# Tuning a minibinder against a Ruminococcus VRR-NUC protein

The target is a VRR-NUC domain-containing protein from Ruminococcus: MDDEKQVERYLCRCVRRIGGRAYKWTSPGCRGVPDRLVFFPGGGIVPVELKAPGRKGNLSKSQQLQIKRLAAVGTKVYVLSTQEEVDKFMQKHITAYGLPE

The starting design is an 82-residue helical minibinder: GLSDAERRRRLLEVKDDEEQDRDMLAFAEEHDSKRKQRVLREFVRKYKALVKAIRAGKFKSASEAERAAAELLHNTLAAFAQ

In silico complex, binder last:
Amino acid sequence: MDDEKQVERYLCRCVRRIGGRAYKWTSPGCRGVPDRLVFFPGGGIVPVELKAPGRKGNLSKSQQLQIKRLAAVGTKVYVLSTQEEVDKFMQKHITAYGLPE
Amino acid sequence: GLSDAERRRRLLEVKDDEEQDRDMLAFAEEHDSKRKQRVLREFVRKYKALVKAIRAGKFKSASEAERAAAELLHNTLAAFAQ
Repeated sequence: MDDEKQVERYLCRCVRRIGGRAYKWTSPGCRGVPDRLVFFPGGGIVPVELKAPGRKGNLSKSQQLQIKRLAAVGTKVYVLSTQEEVDKFMQKHITAYGLPE
Repeated sequence: GLSDAERRRRLLEVKDDEEQDRDMLAFAEEHDSKRKQRVLREFVRKYKALVKAIRAGKFKSASEAERAAAELLHNTLAAFAQ
């Protein structure tokens, strides 16, 4: 039962545990924007798009365009679909921002 | 794809989450940078205003509302990076 909501809840718990916040950005159906903005303590803001497992390649053209626009200004959008991907995402940013493990 | 009417209906499901907003404002107070604190506070204020505008039917189309949300995101990220 890995669905998008399970992965989203897991992300929110992981972020909050280290003192960050995963701000809910949009409601269903609002295309062209990520699902969450992850705010790291003392660090940056990282946009995250959540997709169910097996749906990672189903980004709309609007989502793809928004990801390219953000990349052009130096902001990478992460597309996450599993708890393992969330774990890797968290570890990467904890290390990059020098946060306690 | 979804029709404009269906997208508008889904946009009206957007809610102002007062608990999340208060939590985010408390997080902003913990930043060392006054500029970043202001950027975060401004983001919360503008997002609340956007949600209110969507629910009040102030946008002529779903696409117009979606563009406003994308613009807010882009502007916030650009300001925060400065």

The site centers on target strands bearing Arg21, Tyr23, Leu37, Phe39 and Ile45. Nearby loops supply Trp25, Cys30 and Pro34, and a helix adds Leu70 and Val73. The binder meets this largely hydrophobic surface mainly through helices 2, 3 and 4.

All structures and binding changes here reflect a model's prediction of each interface, not measurements. Each variant is built on, and compared with, the best design so far, called the parent.

## 1. L73H+F80L

On binder helix 4, Leu73 sits against target Trp25, Pro34 and Leu37, while Phe80 covers target Gly44 and Ile45. According to the structural model, L73H+F80L greatly decreases binding. No reliable bound structure emerges. Polar histidine may suit those greasy neighbors poorly, though the smaller residue at 80 could also contribute.

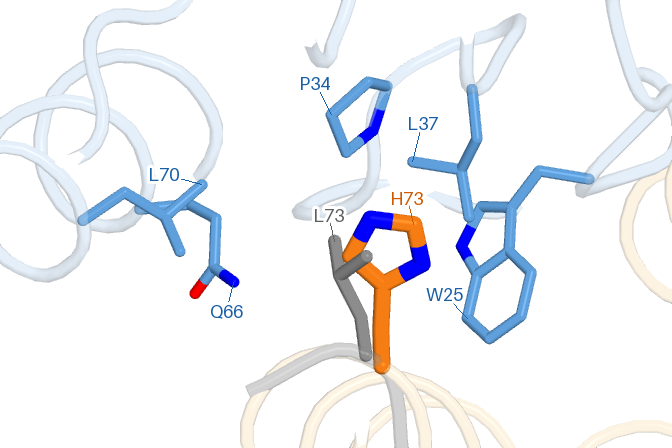
L73H laid onto the parent's pose, with the old side chain in gray, the new one in orange, and target residues including Trp25, Pro34 and Leu37 in blue. Only one of the repeated predictions is pictured each time, with dashes for its possible hydrogen bonds; the text follows the consensus of the predictions, so the two can differ.

## 2. L73G

This mutation removes the binder side chain that meets target Trp25, Pro34 and Leu37. Basically, L73G pushes predicted binding sharply downward, and the model cannot place the binder with confidence. Glycine probably leaves a cavity and loosens the helix.

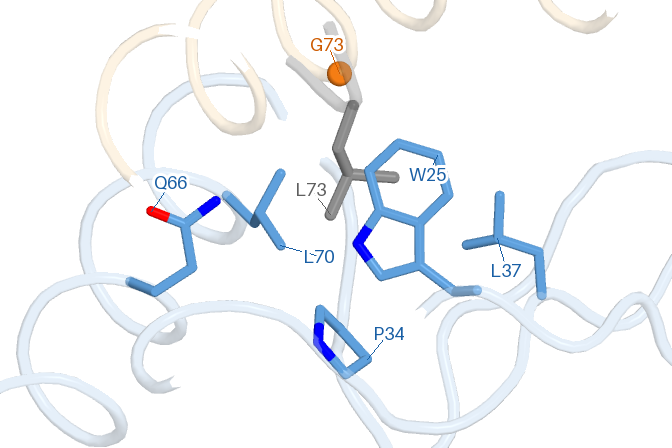
L73G on the parent's pose, near target Trp25, Pro34 and Leu37.

## 3. F27M+Y47F

Binder Phe27, on helix 2, touches target Arg21, Phe39, Phe40 and Pro41. Binder Tyr47, on helix 3, touches target Tyr23 and Trp25. If F27M+Y47F goes ahead, the parent is expected to be the better binder by far. The variant's placement is uncertain, and the cost could lie in the lost ring at 27, the lost hydroxyl at 47, or both.

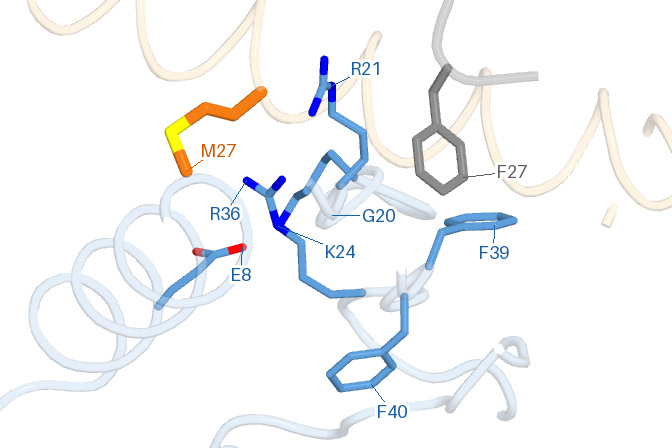
F27M on the parent's pose, near target Arg21, Phe39 and Phe40.

## 4. Q20Y+D23W

On binder helix 2, Gln20 rests against target Tyr23 and Lys24 and hydrogen bonds to the latter's backbone. Binder Asp23 forms salt bridges with target Arg16 and Arg21. In predicted binding, Q20Y+D23W versus the parent ends with a large advantage to the parent. The model finds no convincing complex, perhaps because two bulky rings crowd the site while removing polar links.

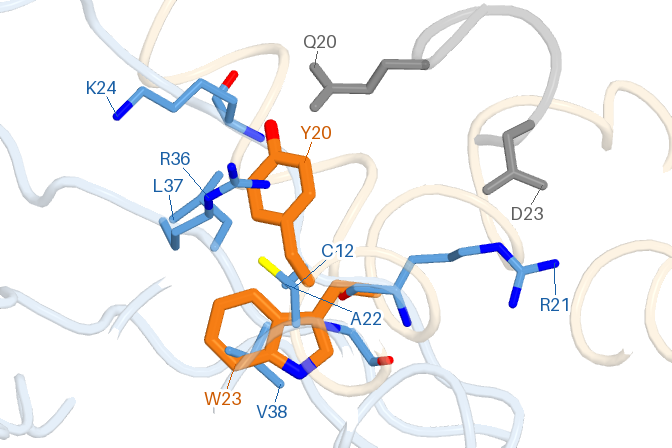
Q20Y+D23W on the parent's pose, near target Arg21, Lys24 and Phe39.

## 5. L73A

Here binder Leu73 is trimmed to a methyl group opposite target Trp25, Pro34 and Leu37. As a variant of the parent, L73A is a weaker predicted binder, with no dependable pose. The loss is milder than with glycine, plausibly because alanine supports the helix even though it cannot fill leucine's space.

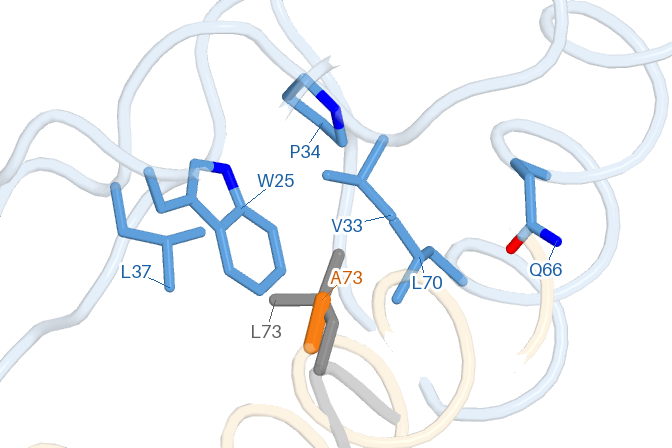
L73A beside target Trp25, Pro34 and Leu37.

## 6. F43Y

Binder Phe43, on helix 3, nestles among target Tyr23, Trp25 and Leu37. According to the model, F43Y strongly decreases binding and leaves the docking unresolved. The only addition is a hydroxyl, which may lack room or a hydrogen bond partner in this cluster.

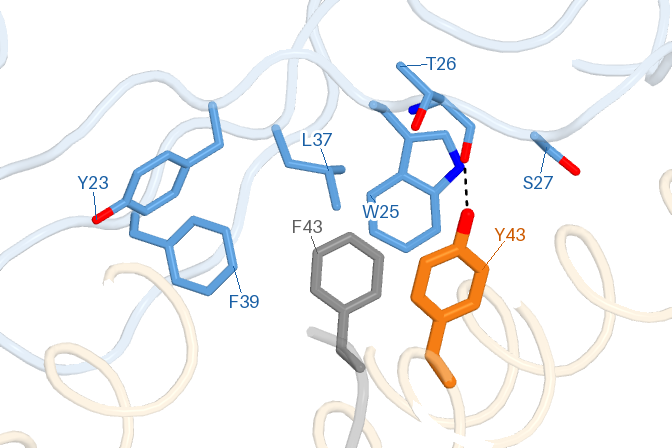
F43Y beside target Tyr23, Trp25 and Leu37.

## 7. F27M+L73Y

Methionine replaces the binder ring next to target Arg21 and Phe39, and tyrosine replaces the leucine next to target Trp25 and Leu37. Basically, F27M+L73Y drives computed binding far downward. The new contacts cannot be read reliably. Tyrosine may be too large for position 73, but F27M also appears in variant 3 and could account for the drop.

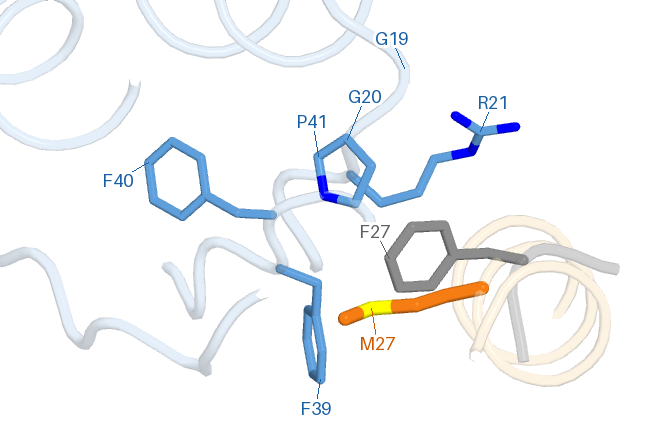
F27M on the parent's pose, near target Arg21, Phe39 and Pro41.

## 8. R10K+Q20M

Binder Arg10, on helix 1, only grazes target Ser27 and Gly29, while binder Gln20 engages target Tyr23 and Lys24. If R10K+Q20M goes ahead, the parent is predicted to remain the better binder. Lysine keeps the charge and methionine gives up a polar amide, but without a trustworthy pose the cause stays open.

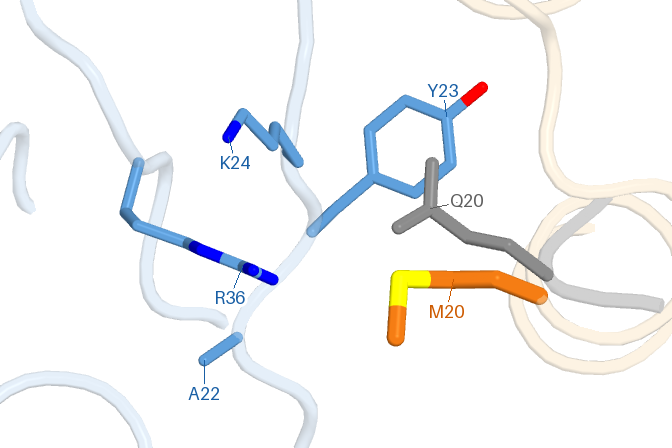
Q20M beside target Tyr23 and Lys24.

## 9. E66K+F80R

On binder helix 4, Glu66 touches target Cys30, and Phe80 lies over target Gly44 and Ile45. Set E66K+F80R against the parent, and the modelled binding advantage goes to the parent. No clear binding mode appears. Arginine seems a poor substitute on a nonpolar patch, although the charge reversal at 66 may matter too.

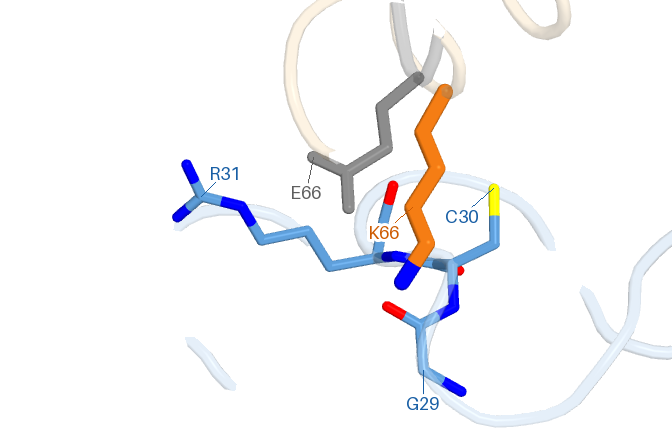
E66K on the parent's pose, near target Gly29, Cys30 and Arg31.

## 10. V14L

Binder Val14, on helix 1, leans on Ser27 in a target loop. As a variant of the parent, V14L is expected to bind more weakly. Its position on the target is uncertain, and the longer side chain may fit awkwardly against the loop. The starting design is still the parent.

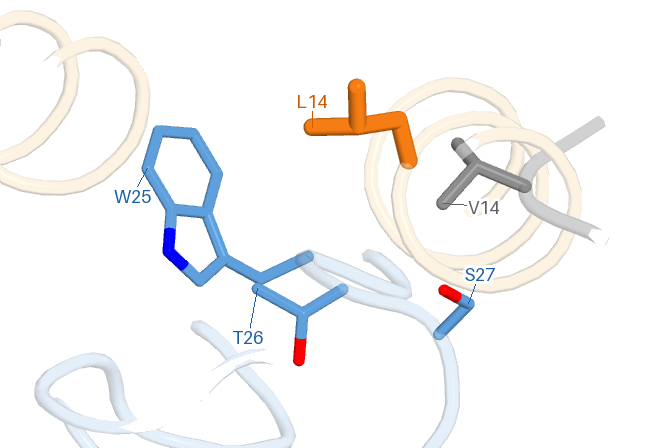
V14L on the parent's pose, near target Trp25, Thr26 and Ser27.

## 11. Y47A+A69M

Binder Tyr47 contacts target Tyr23 and Trp25, whereas binder Ala69, on helix 4, scarcely reaches target Trp25 and Val33. According to the structural model, Y47A+A69M increases binding.

Ala47 still touches target Trp25, and Met69 now fits against target Trp25, Cys30 and Val33. Binder Phe43 also picks up target Phe39. Moving bulk from helix 3 to helix 4 may accommodate the tryptophan better, though neither mutation is tested alone. Both carry forward into the new parent.

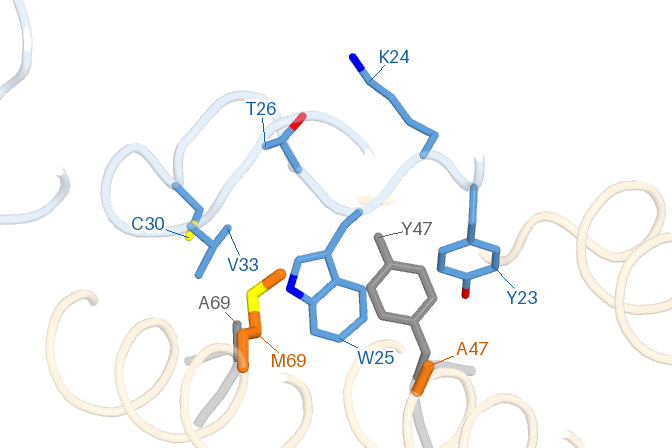
Y47A+A69M around target Tyr23, Trp25, Cys30 and Val33.

## 12. L11S+L40I

Binder Leu11, on helix 1, brushes target Cys30, and binder Leu40, on helix 3, presses against target Phe39. Basically, L11S+L40I sends predicted binding steeply downward, with no settled pose. Serine might destabilize helix 1, or isoleucine's branch near the backbone might spoil the fit at 40.

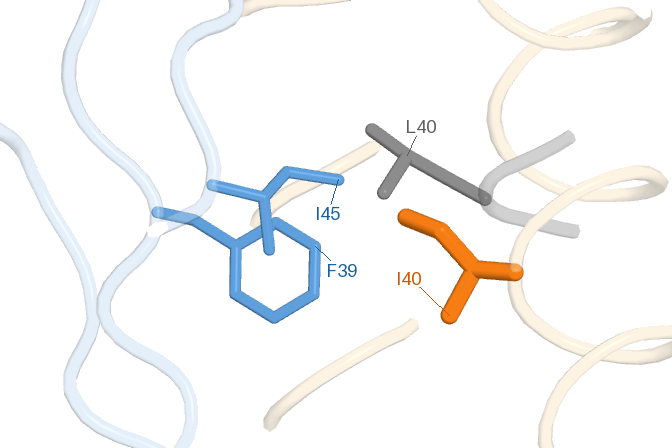
L40I beside target Phe39 and Ile45.

## 13. L11F+L40A

The same binder leucines change again, with the one near target Cys30 growing and the one on target Phe39 shrinking. If L11F+L40A goes ahead, the model expects the parent to bind much better. The variant has no credible docking. Together with variant 12, this suggests that at least one of these leucines matters, without showing which.

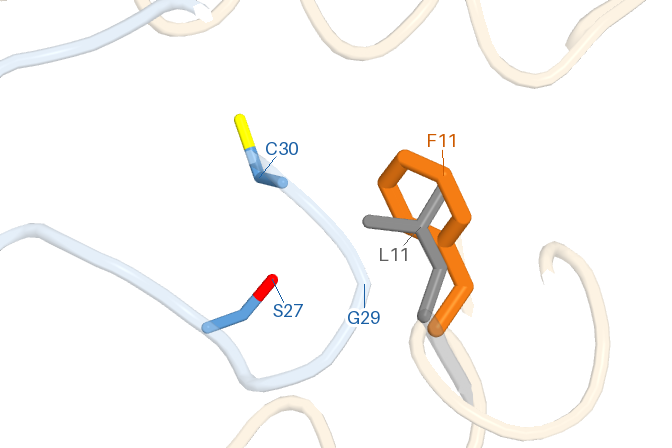
L11F on the parent's pose, near target Ser27, Gly29 and Cys30.

## 14. D32F

Binder Asp32 lies in the loop between helices 2 and 3 and makes no consistent target contact. For D32F versus the parent, predicted binding gives a large advantage to the variant.

Phe32 settles against target Phe39, Gly43 and Ile45, and the pose shifts. Binder Asp23 gains hydrogen bonds and packing with target Tyr23 but loses its salt bridge to target Arg16. Binder Gln20 and Met24 stop packing against target Lys24 and Arg21, respectively. The ring likely buries hydrophobic surface that a charged aspartate leaves uncovered. This variant becomes the parent.

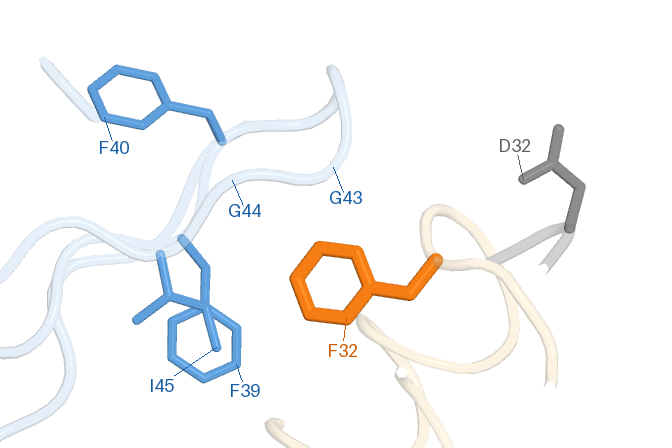
D32F near target Phe39, Gly43 and Ile45, with the old binder laid onto the new pose.

## 15. L72I

In the current parent, binder Leu72 on helix 4 only skims target Trp25. As a variant of that parent, L72I is predicted to bind about equally well. Ile72 is just as peripheral, which may explain the tolerance. Target Trp25 gains contact with binder Ala47 and loses it with binder Met69 and Leu73. The mutation is not kept.

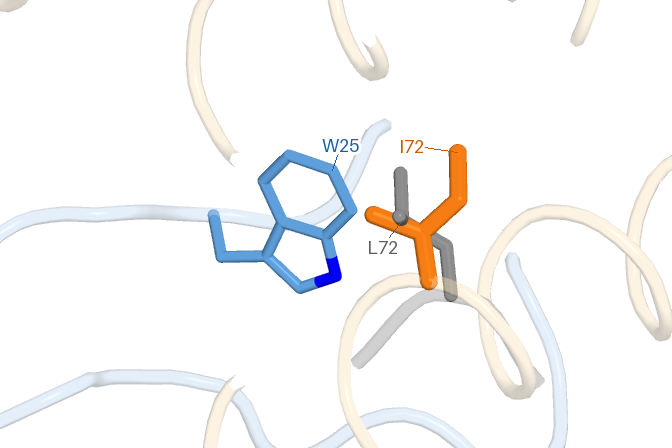
L72I beside target Trp25.

## 16. F32L+A47L

Binder Phe32 covers target Phe39, Gly43 and Ile45, while binder Ala47 has no lasting target contact in this parent. According to the model, F32L+A47L decreases binding.

Leu32 reaches the same target residues, and Leu47 finds no steady partner. Binder His74 gains target Leu70, but binder Met69 loses target Trp25 and binder Leu73 loses target Leu37. Leucine may cover the patch less fully than a ring, or bulk at 47 may disturb nearby packing. The parent stays.

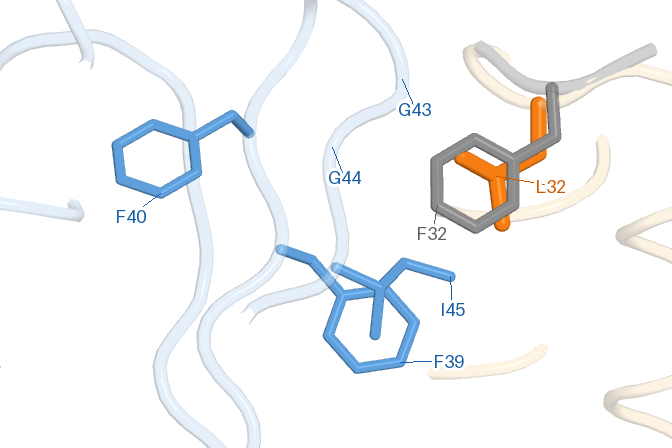
F32L beside target Phe39, Gly43 and Ile45.

## 17. Q20V

Binder Gln20 touches target Tyr23 and hydrogen bonds to the backbone of target Lys24. Basically, Q20V moves predicted binding almost nowhere. Valine keeps the Tyr23 contact without the hydrogen bond, suggesting that the bond is dispensable in this parent. Binder Leu73 also slips off target Trp25. Glutamine is retained.

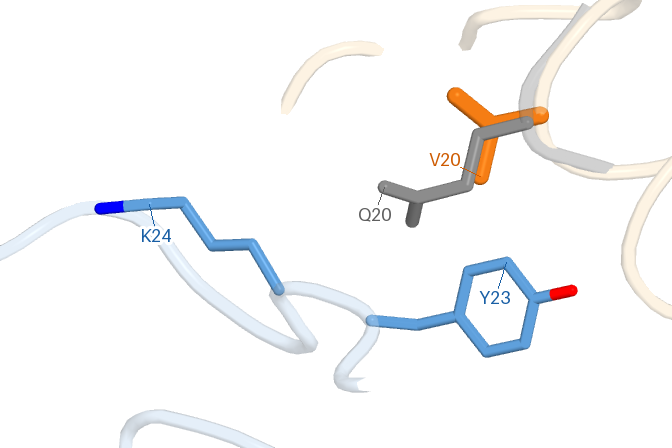
Q20V beside target Tyr23 and Lys24.

## 18. K15L+A81V

Binder Lys15, on helix 1, has no regular target partner, and binder Ala81, at the end of helix 4, lightly touches target Val73 and Thr75. If K15L+A81V goes ahead, the parent is predicted to be outperformed as a binder.

Leu15 now rests on target Trp25, Val81 remains marginal, and binder Leu77 loses contact with target Pro47. Extra hydrophobic cover for the tryptophan is a plausible explanation, but the two effects are not separated. Both mutations are kept.

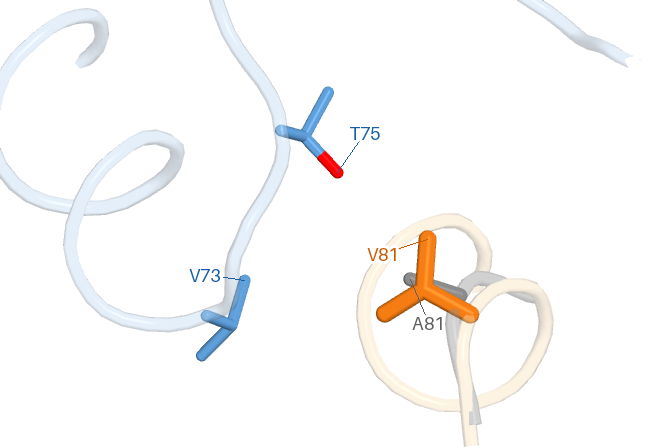
A81V beside target Val73 and Thr75.

## What this target wants

The best design overall carries K15L+D32F+Y47A+A69M+A81V. Its interface is modelled with confidence, and it is predicted to bind far better than the start.

Its sequence is: GLSDAERRRRLLEVLDDEEQDRDMLAFAEEHFSKRKQRVLREFVRKAKALVKAIRAGKFKSASEAERAMAELLHNTLAAFVQ

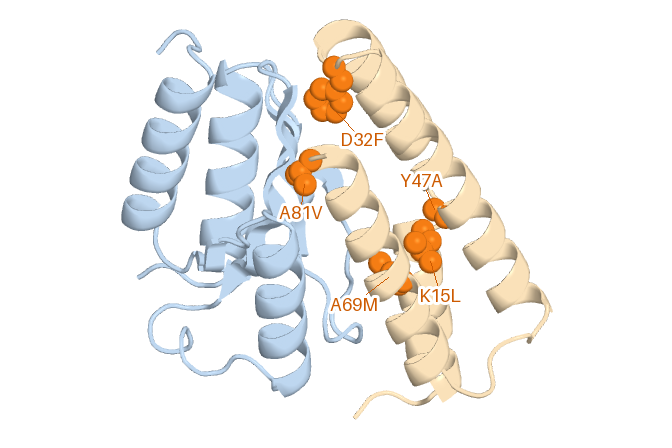
The whole final complex, with the target in pale blue, the binder in pale orange, and side chains that differ from the start as orange spheres.

The predictions favor well-fitted hydrophobic cover around two target residues, Trp25 and Phe39. Around Trp25, the binder places Val14, Leu15, Phe43, Met69, Leu72 and Leu73. Single mutations support valine at 14, phenylalanine at 43 and leucine at 73, while 72 also accepts isoleucine. Leu15, Met69 and the small Ala47 are supported only as members of pairs.

Around target Phe39, the binder uses Met24, Phe27, Phe32 and Leu40, with the clearest evidence for phenylalanine at 32. Binder Leu77 and Phe80 extend the nonpolar surface over target Ile45. Polar contacts border this core: binder Asp23 and Glu71 pair with target Arg21 and Arg69, and binder His31 and Lys36 hydrogen bond to the target backbone. Binder position 20 takes glutamine or valine about equally well.

The predictions argue against shrinking binder Leu73, adding a hydroxyl to Phe43 or lengthening Val14. Paired mutations also suggest caution in replacing binder Phe27, Phe32, Phe80, or Leu11 and Leu40. They favor keeping that core intact and adding nonpolar side chains where these can reach uncovered hydrophobic surface on the target.